Client: The target is nitrogen regulatory protein P-II from Pseudomonadota.

Target sequence: MKEIKAFIHRNRVADVVHALRAAGFNNISVVDVKGMLKALDSREEQYSIEIGEKVIAEAKLELVCAADQVDLAVEVIRKNARTGRRHAGSIYVTGIDAAFPIDG

Starting antibody Fv: VH: QVQLQQSGPRLVRPSQTLSLTCAISGDSGKPLIVELSWIRQSPSRGLEWLGRTLLLGKPINDYAVSVKSRITVNPDTSRNQFTLQLNSVTPEDTALYYCARQERLKGFEKNFYWGQGTLVTVSS VL: QSALTQPASVSGSPGQSITISCTGTSSDVEDFYDVSWYQQHPDKAPKVLLYDDSKRASGVSSRFSGSKSGNTASLTISGLQAEDQADYHCSSETGDKQWVFGGGTKLTVL

Consultant: All the structures and outcomes here are computed from predicted interfaces rather than measured.

Client: Numbering each chain sequentially, with HC and LC for the antibody's heavy and light chains, what does LC Tyr33His do?

Consultant: It leaves predicted binding about the same, so the starting design remains the current lead. LC Tyr33 rests against target Arg82 and hydrogen-bonds to the backbone of target Arg85. The smaller histidine ring keeps the Arg82 contact and touches target Gly84 but loses that bond, apparently an even trade.

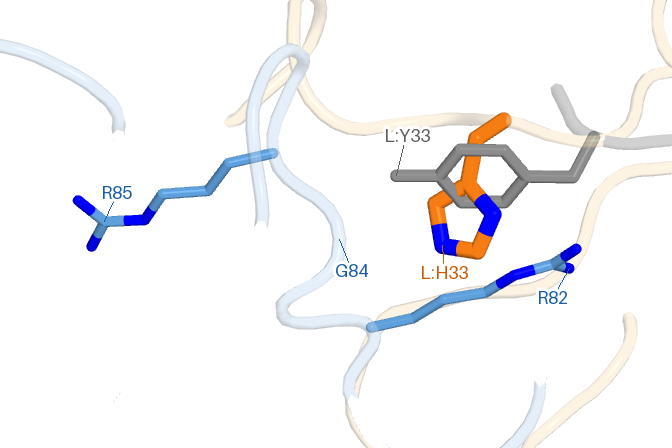
LC Tyr33His is shown with target Arg82, Gly84 and Arg85, with the old side chain gray, the new one orange and target residues blue. Each close-up shows one of several predicted models, with close polar atoms joined by dashes; the text follows the consensus of the predictions, so the two can differ.

Client: What about HC Leu32Val?

Consultant: That is computed to be neutral and is not kept. Leucine lies against Asp71 in a target helix, and valine touches both that residue and target Leu72. A shorter hydrophobic side chain seems to serve equally well.

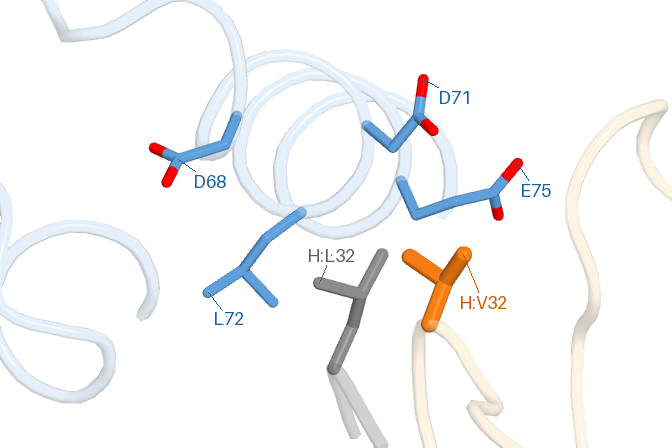
HC Leu32Val is shown beside target Asp68, Asp71, Leu72 and Glu75.

Client: How does LC Glu93Trp fare?

Consultant: It is predicted to impair binding, so the glutamate stays. In the current lead, LC Glu93 forms salt bridges with target Lys79 and Arg82. Tryptophan removes the charge and adds bulk beside this basic pair. Either could be responsible, but the mutant cannot be placed reliably on the target, so its contacts are unknown.

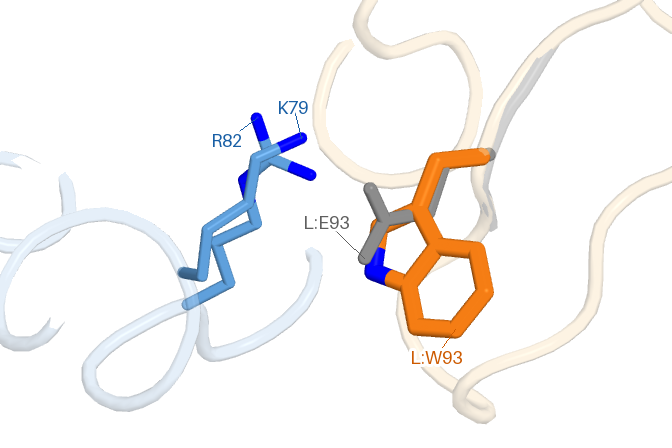
LC Glu93Trp is overlaid on the current lead's pose, near target Lys79 and Arg82.

Client: And HC Leu32Phe?

Consultant: It is level with the current lead by the score and is not adopted. The ring keeps leucine's contact with target Asp71 and extends to Leu72 and Glu75. There is room for a larger hydrophobic group, but covering more surface brings no predicted gain.

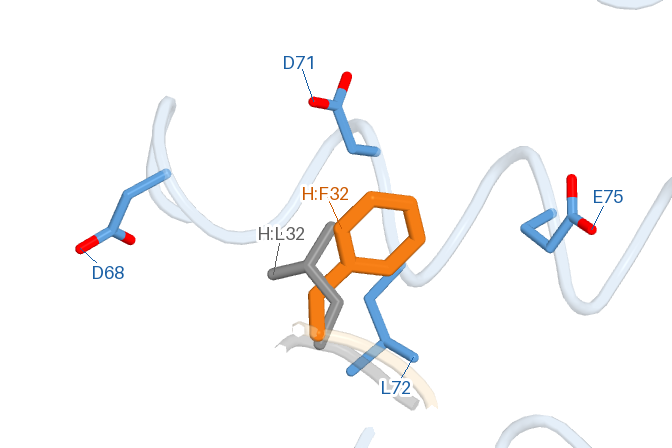
HC Leu32Phe appears with target Asp68, Asp71, Leu72 and Glu75.

Client: What happens with HC Leu32Asn + LC Glu30Trp?

Consultant: The pair is computed to be unfavorable and is dropped. Asparagine puts a polar amide where leucine meets target Asp71, while tryptophan adds bulk where the LC Glu30 backbone hydrogen-bonds to the backbone of target Gly84. No dependable bound arrangement emerges, and the loss cannot be assigned to either mutation alone.

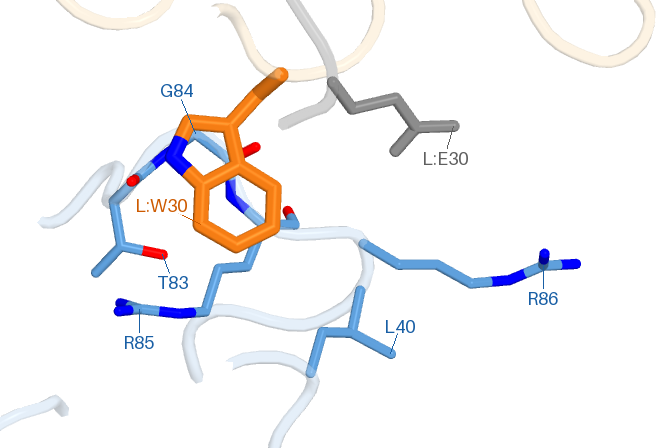
LC Glu30Trp is superimposed on the current lead's pose, beside target Thr83, Gly84, Arg85 and Arg86.

Client: What does HC Leu32His do?

Consultant: That design is inferior by the score, so leucine stays. Its placement is too uncertain to say what replaces the contact with target Asp71. Since both valine and phenylalanine are tolerated, histidine's polarity is a likelier cause than its size.

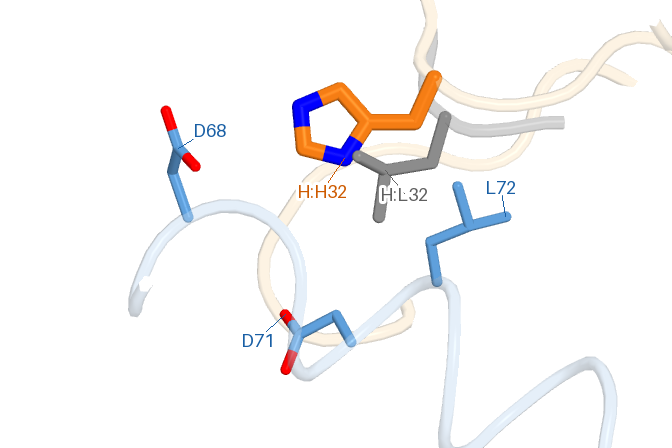
HC Leu32His is laid onto the current lead's pose, with target Asp68, Asp71 and Leu72.

Client: How about HC Gly57Gln?

Consultant: It is predicted to improve binding and becomes the current lead. Glycine, in CDR-H2, offers a hydrogen bond between its backbone and that of target Ala22. Glutamine preserves the bond and also lies against target Ala23. Elsewhere, HC Ile60 gains contact with target His18, and HC Phe108 with target Glu75. The benefit plausibly comes from covering more of a small nonpolar patch without disturbing the backbone pairing.

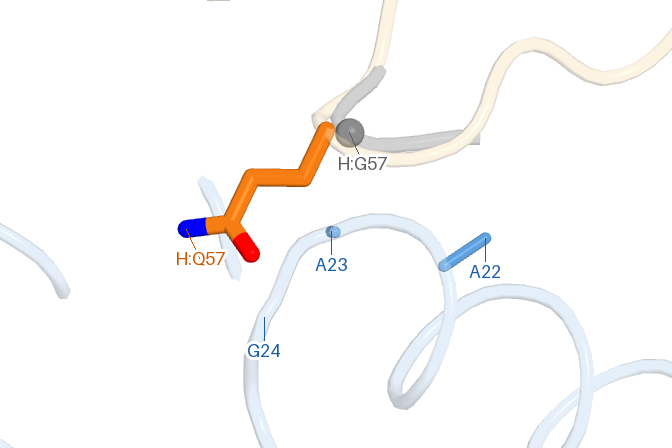
HC Gly57Gln is shown with target Ala22, Ala23 and Gly24.

Client: What does HC Lys58Trp do on that background?

Consultant: Predicted binding hardly moves, and lysine is retained. Tryptophan spreads across target His18, Arg21 and Ala22, but lysine's backbone hydrogen bond to Ala22 disappears, and HC Gln57 shifts from target Ala23 to Ala22. The wider contact may simply offset the lost bond.

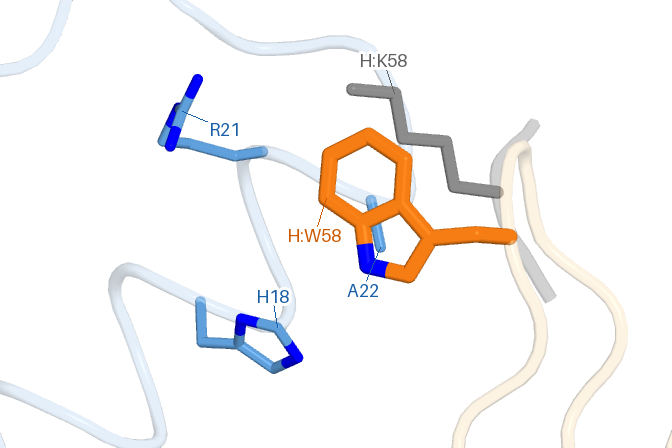
HC Lys58Trp appears beside target His18, Arg21 and Ala22.

Client: And HC Leu105Tyr + LC Asp34Phe?

Consultant: This design is superior by the score, so both mutations enter the current lead. HC Leu105, in CDR-H3, has no consistent target contact, and tyrosine only grazes target Glu75. LC Asp34 forms a salt bridge with target Arg82, whereas phenylalanine lies against Arg82 and Gly84 of that loop. An aromatic face can suit both arginine's flat end and the backbone that glycine leaves exposed.

LC Glu93 also loses its bridge to target Arg82, while HC Leu32, Arg104 and Lys106 gain contact with target Glu75, Lys79 and Asp71, respectively. Added packing may outweigh the lost charge pairs, but neither mutation can take the credit alone.

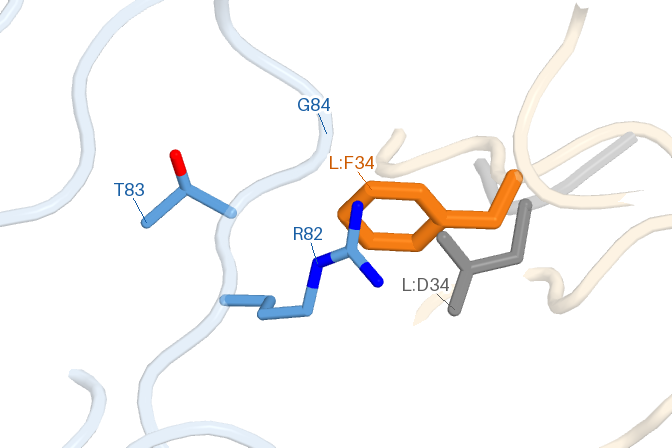
LC Asp34Phe is shown near target Arg82, Thr83 and Gly84, with the previous binder laid onto the new pose.

Client: What is the effect of HC Phe108Gly?

Consultant: It is computed to be favorable and is carried forward. In the preceding design, the phenylalanine leans on target Arg78. With the ring gone, the HC Gly108 backbone hydrogen-bonds to target Glu75, and the neighboring HC Gly107 backbone bonds to target Glu75 and Arg78. Glycine's small size and flexibility probably let CDR-H3 bring its main chain up to these charged side chains.

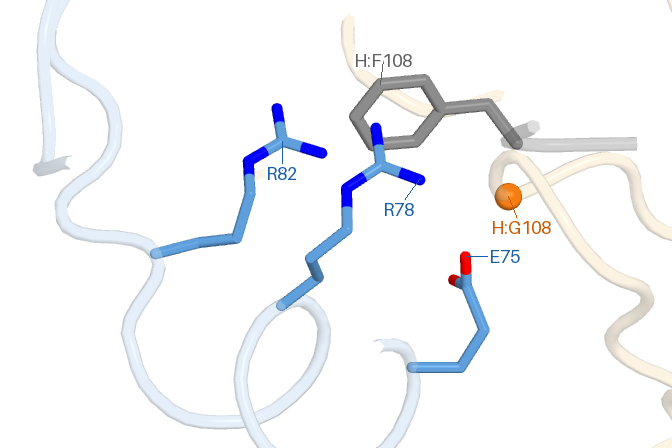
HC Phe108Gly is drawn with target Glu75, Arg78 and Arg82.

Client: How does HC Lys58Ala compare?

Consultant: The two designs are comparable by the score, so the current lead stands. Alanine keeps both the backbone hydrogen bond and the packing that lysine has with target Ala22. That suggests lysine's length and charge contribute little.

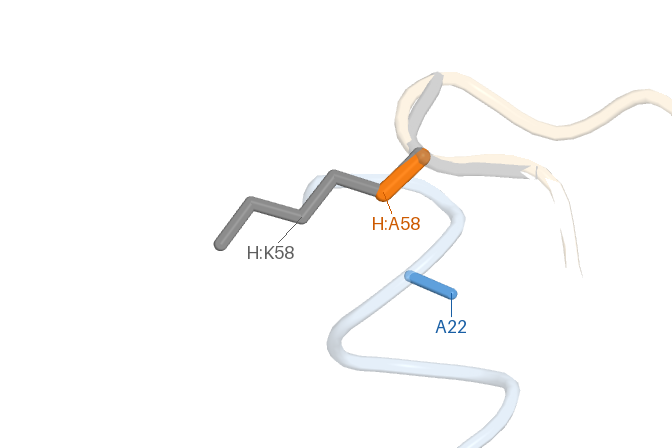
HC Lys58Ala is shown next to target Ala22.

Client: What about reversing a charge with HC Arg104Glu?

Consultant: The reversal is computed to be neutral and is not kept. Arginine forms a salt bridge with target Glu75 and touches Lys79, but sits close to the target's positive Arg78. Glutamate keeps the Lys79 contact and makes its salt bridge there instead. This helix carries both charges, which may explain why either sign is accepted.

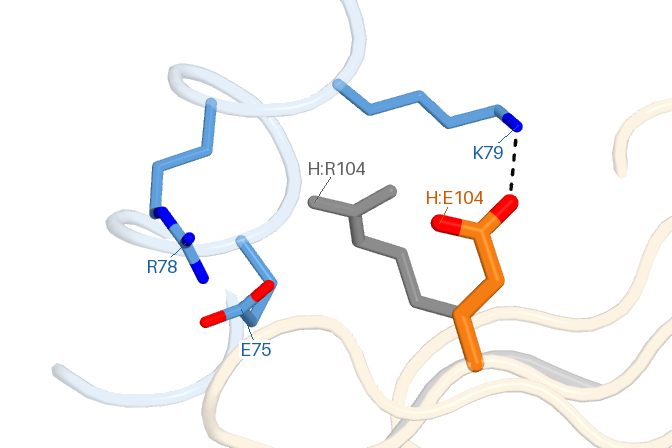
HC Arg104Glu appears with target Glu75, Arg78 and Lys79.

Client: And HC Leu32Asp + HC Arg104Glu?

Consultant: Together they are predicted to impair binding, and neither is retained. HC Glu104 again pairs with target Lys79. HC Leu32 in the current lead covers target Asp71, Leu72 and Glu75, whereas aspartate packs only against Glu75 and puts a negative charge near Asp71. HC Gly107 also loses its hydrogen bonds to the target. Because HC Arg104Glu alone is neutral, repulsion of the aspartate is the likely cause.

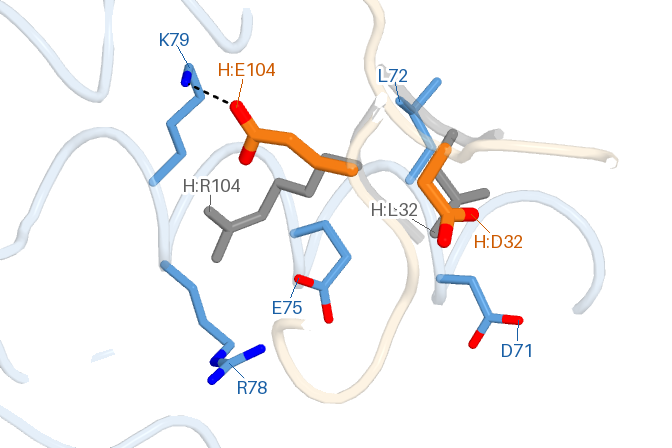
HC Leu32Asp + HC Arg104Glu is shown with target Asp71, Leu72, Glu75, Arg78 and Lys79.

Client: What comes of HC Arg52Lys + HC Leu56Asp?

Consultant: That design is far inferior by the score and is set aside. HC Arg52 sits near the like-charged target Lys79, and lysine conserves its charge. HC Leu56 covers target Ala19, Ala22 and Ala23, where burying an aspartate should be costly. That makes the aspartate the stronger chemical suspect, but the mutations are not separated and the mutant has no trustworthy bound structure to confirm it.

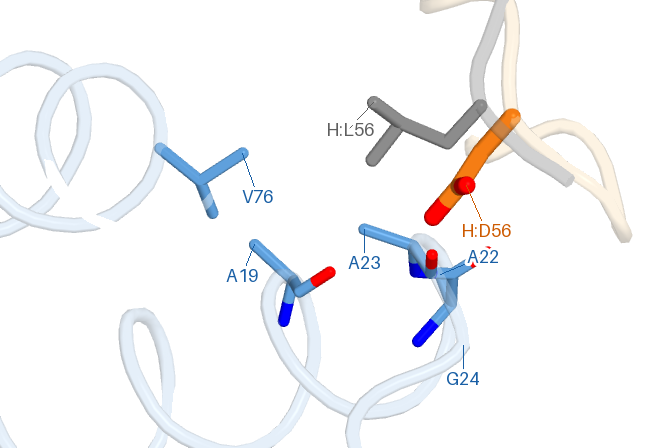
HC Leu56Asp is overlaid on the current lead's pose, with target Ala19, Ala22, Ala23 and Val76.

Client: What does HC Gly107Leu do?

Consultant: It makes no appreciable difference to predicted binding, so glycine stays. The backbone hydrogen bond to target Glu75 survives, the one to target Arg78 is lost, and leucine adds no packing. The Arg78 bond therefore seems dispensable.

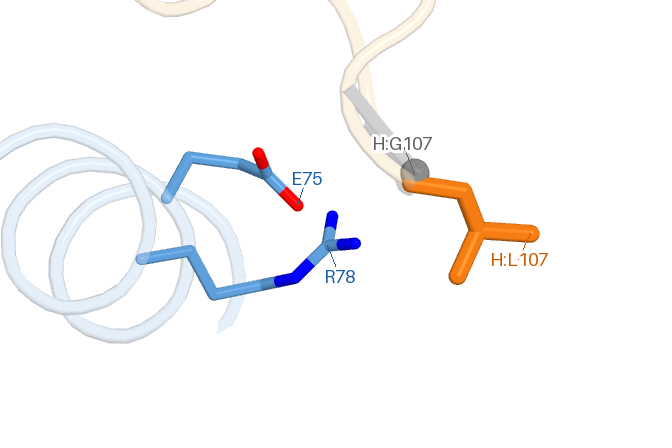
HC Gly107Leu is drawn beside target Glu75 and Arg78.

Client: How about HC Ile33Leu + HC Leu56Tyr?

Consultant: The combination is computed to be neutral, leaving the current lead in place. HC Leu33 touches target Glu75, Val76 and Lys79, just as isoleucine does. HC Tyr56 still covers the target's alanine patch and adds a hydrogen bond to target Asn80, while HC Ile60 loses contact with target Ala19. Both replacements appear largely to preserve the nonpolar fit.

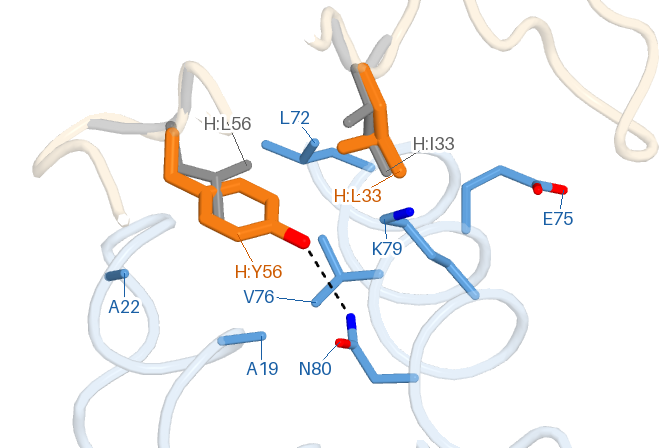
HC Ile33Leu + HC Leu56Tyr is shown with target Ala19, Ala22, Glu75, Val76, Lys79 and Asn80.

Client: Which design is best overall?

Consultant: It is the one carrying HC Gly57Gln + HC Leu105Tyr + HC Phe108Gly + LC Asp34Phe. It is far superior to the start by the score, and its interface is predicted with moderate confidence.

Its sequence: VH: QVQLQQSGPRLVRPSQTLSLTCAISGDSGKPLIVELSWIRQSPSRGLEWLGRTLLLQKPINDYAVSVKSRITVNPDTSRNQFTLQLNSVTPEDTALYYCARQERYKGGEKNFYWGQGTLVTVSS VL: QSALTQPASVSGSPGQSITISCTGTSSDVEDFYFVSWYQQHPDKAPKVLLYDDSKRASGVSSRFSGSKSGNTASLTISGLQAEDQADYHCSSETGDKQWVFGGGTKLTVL

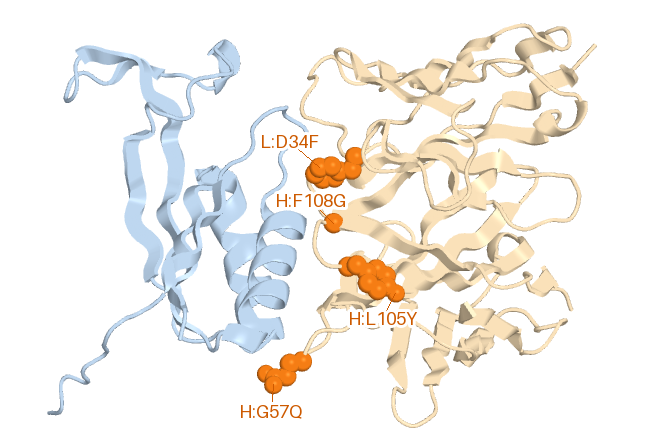
The whole final complex is shown with the target pale blue, the binder pale orange and the side chains that differ from the start as orange spheres.

Client: What does this target want from a binder?

Consultant: The predictions favor nonpolar cover on its helices. HC Leu32 and Ile33 lie along the target stretch from Asp71 to Lys79, while HC Leu56 and Ile60 cover the target's alanine patch, helped by HC Gln57. Size appears negotiable, since HC position 32 accepts valine or phenylalanine and HC position 56 accepts tyrosine alongside HC Ile33Leu.

They also favor backbone hydrogen bonds, from HC positions 57 and 58 to target Ala22 and from HC positions 107 and 108 to target Glu75, with glycine preferred over phenylalanine at 108. The target loop from Arg82 to Gly84 accommodates the rings of LC Tyr33 and Phe34. Salt bridges complete the modelled interface, joining HC Glu35, HC Lys106, LC Asp52 and LC Lys97 to target Lys79, Asp71, Arg82 and Asp15, respectively.

The predictions argue against polar or acidic side chains at HC position 32, against tryptophan at LC position 93 and, less certainly, against a charge on the alanine patch at HC position 56.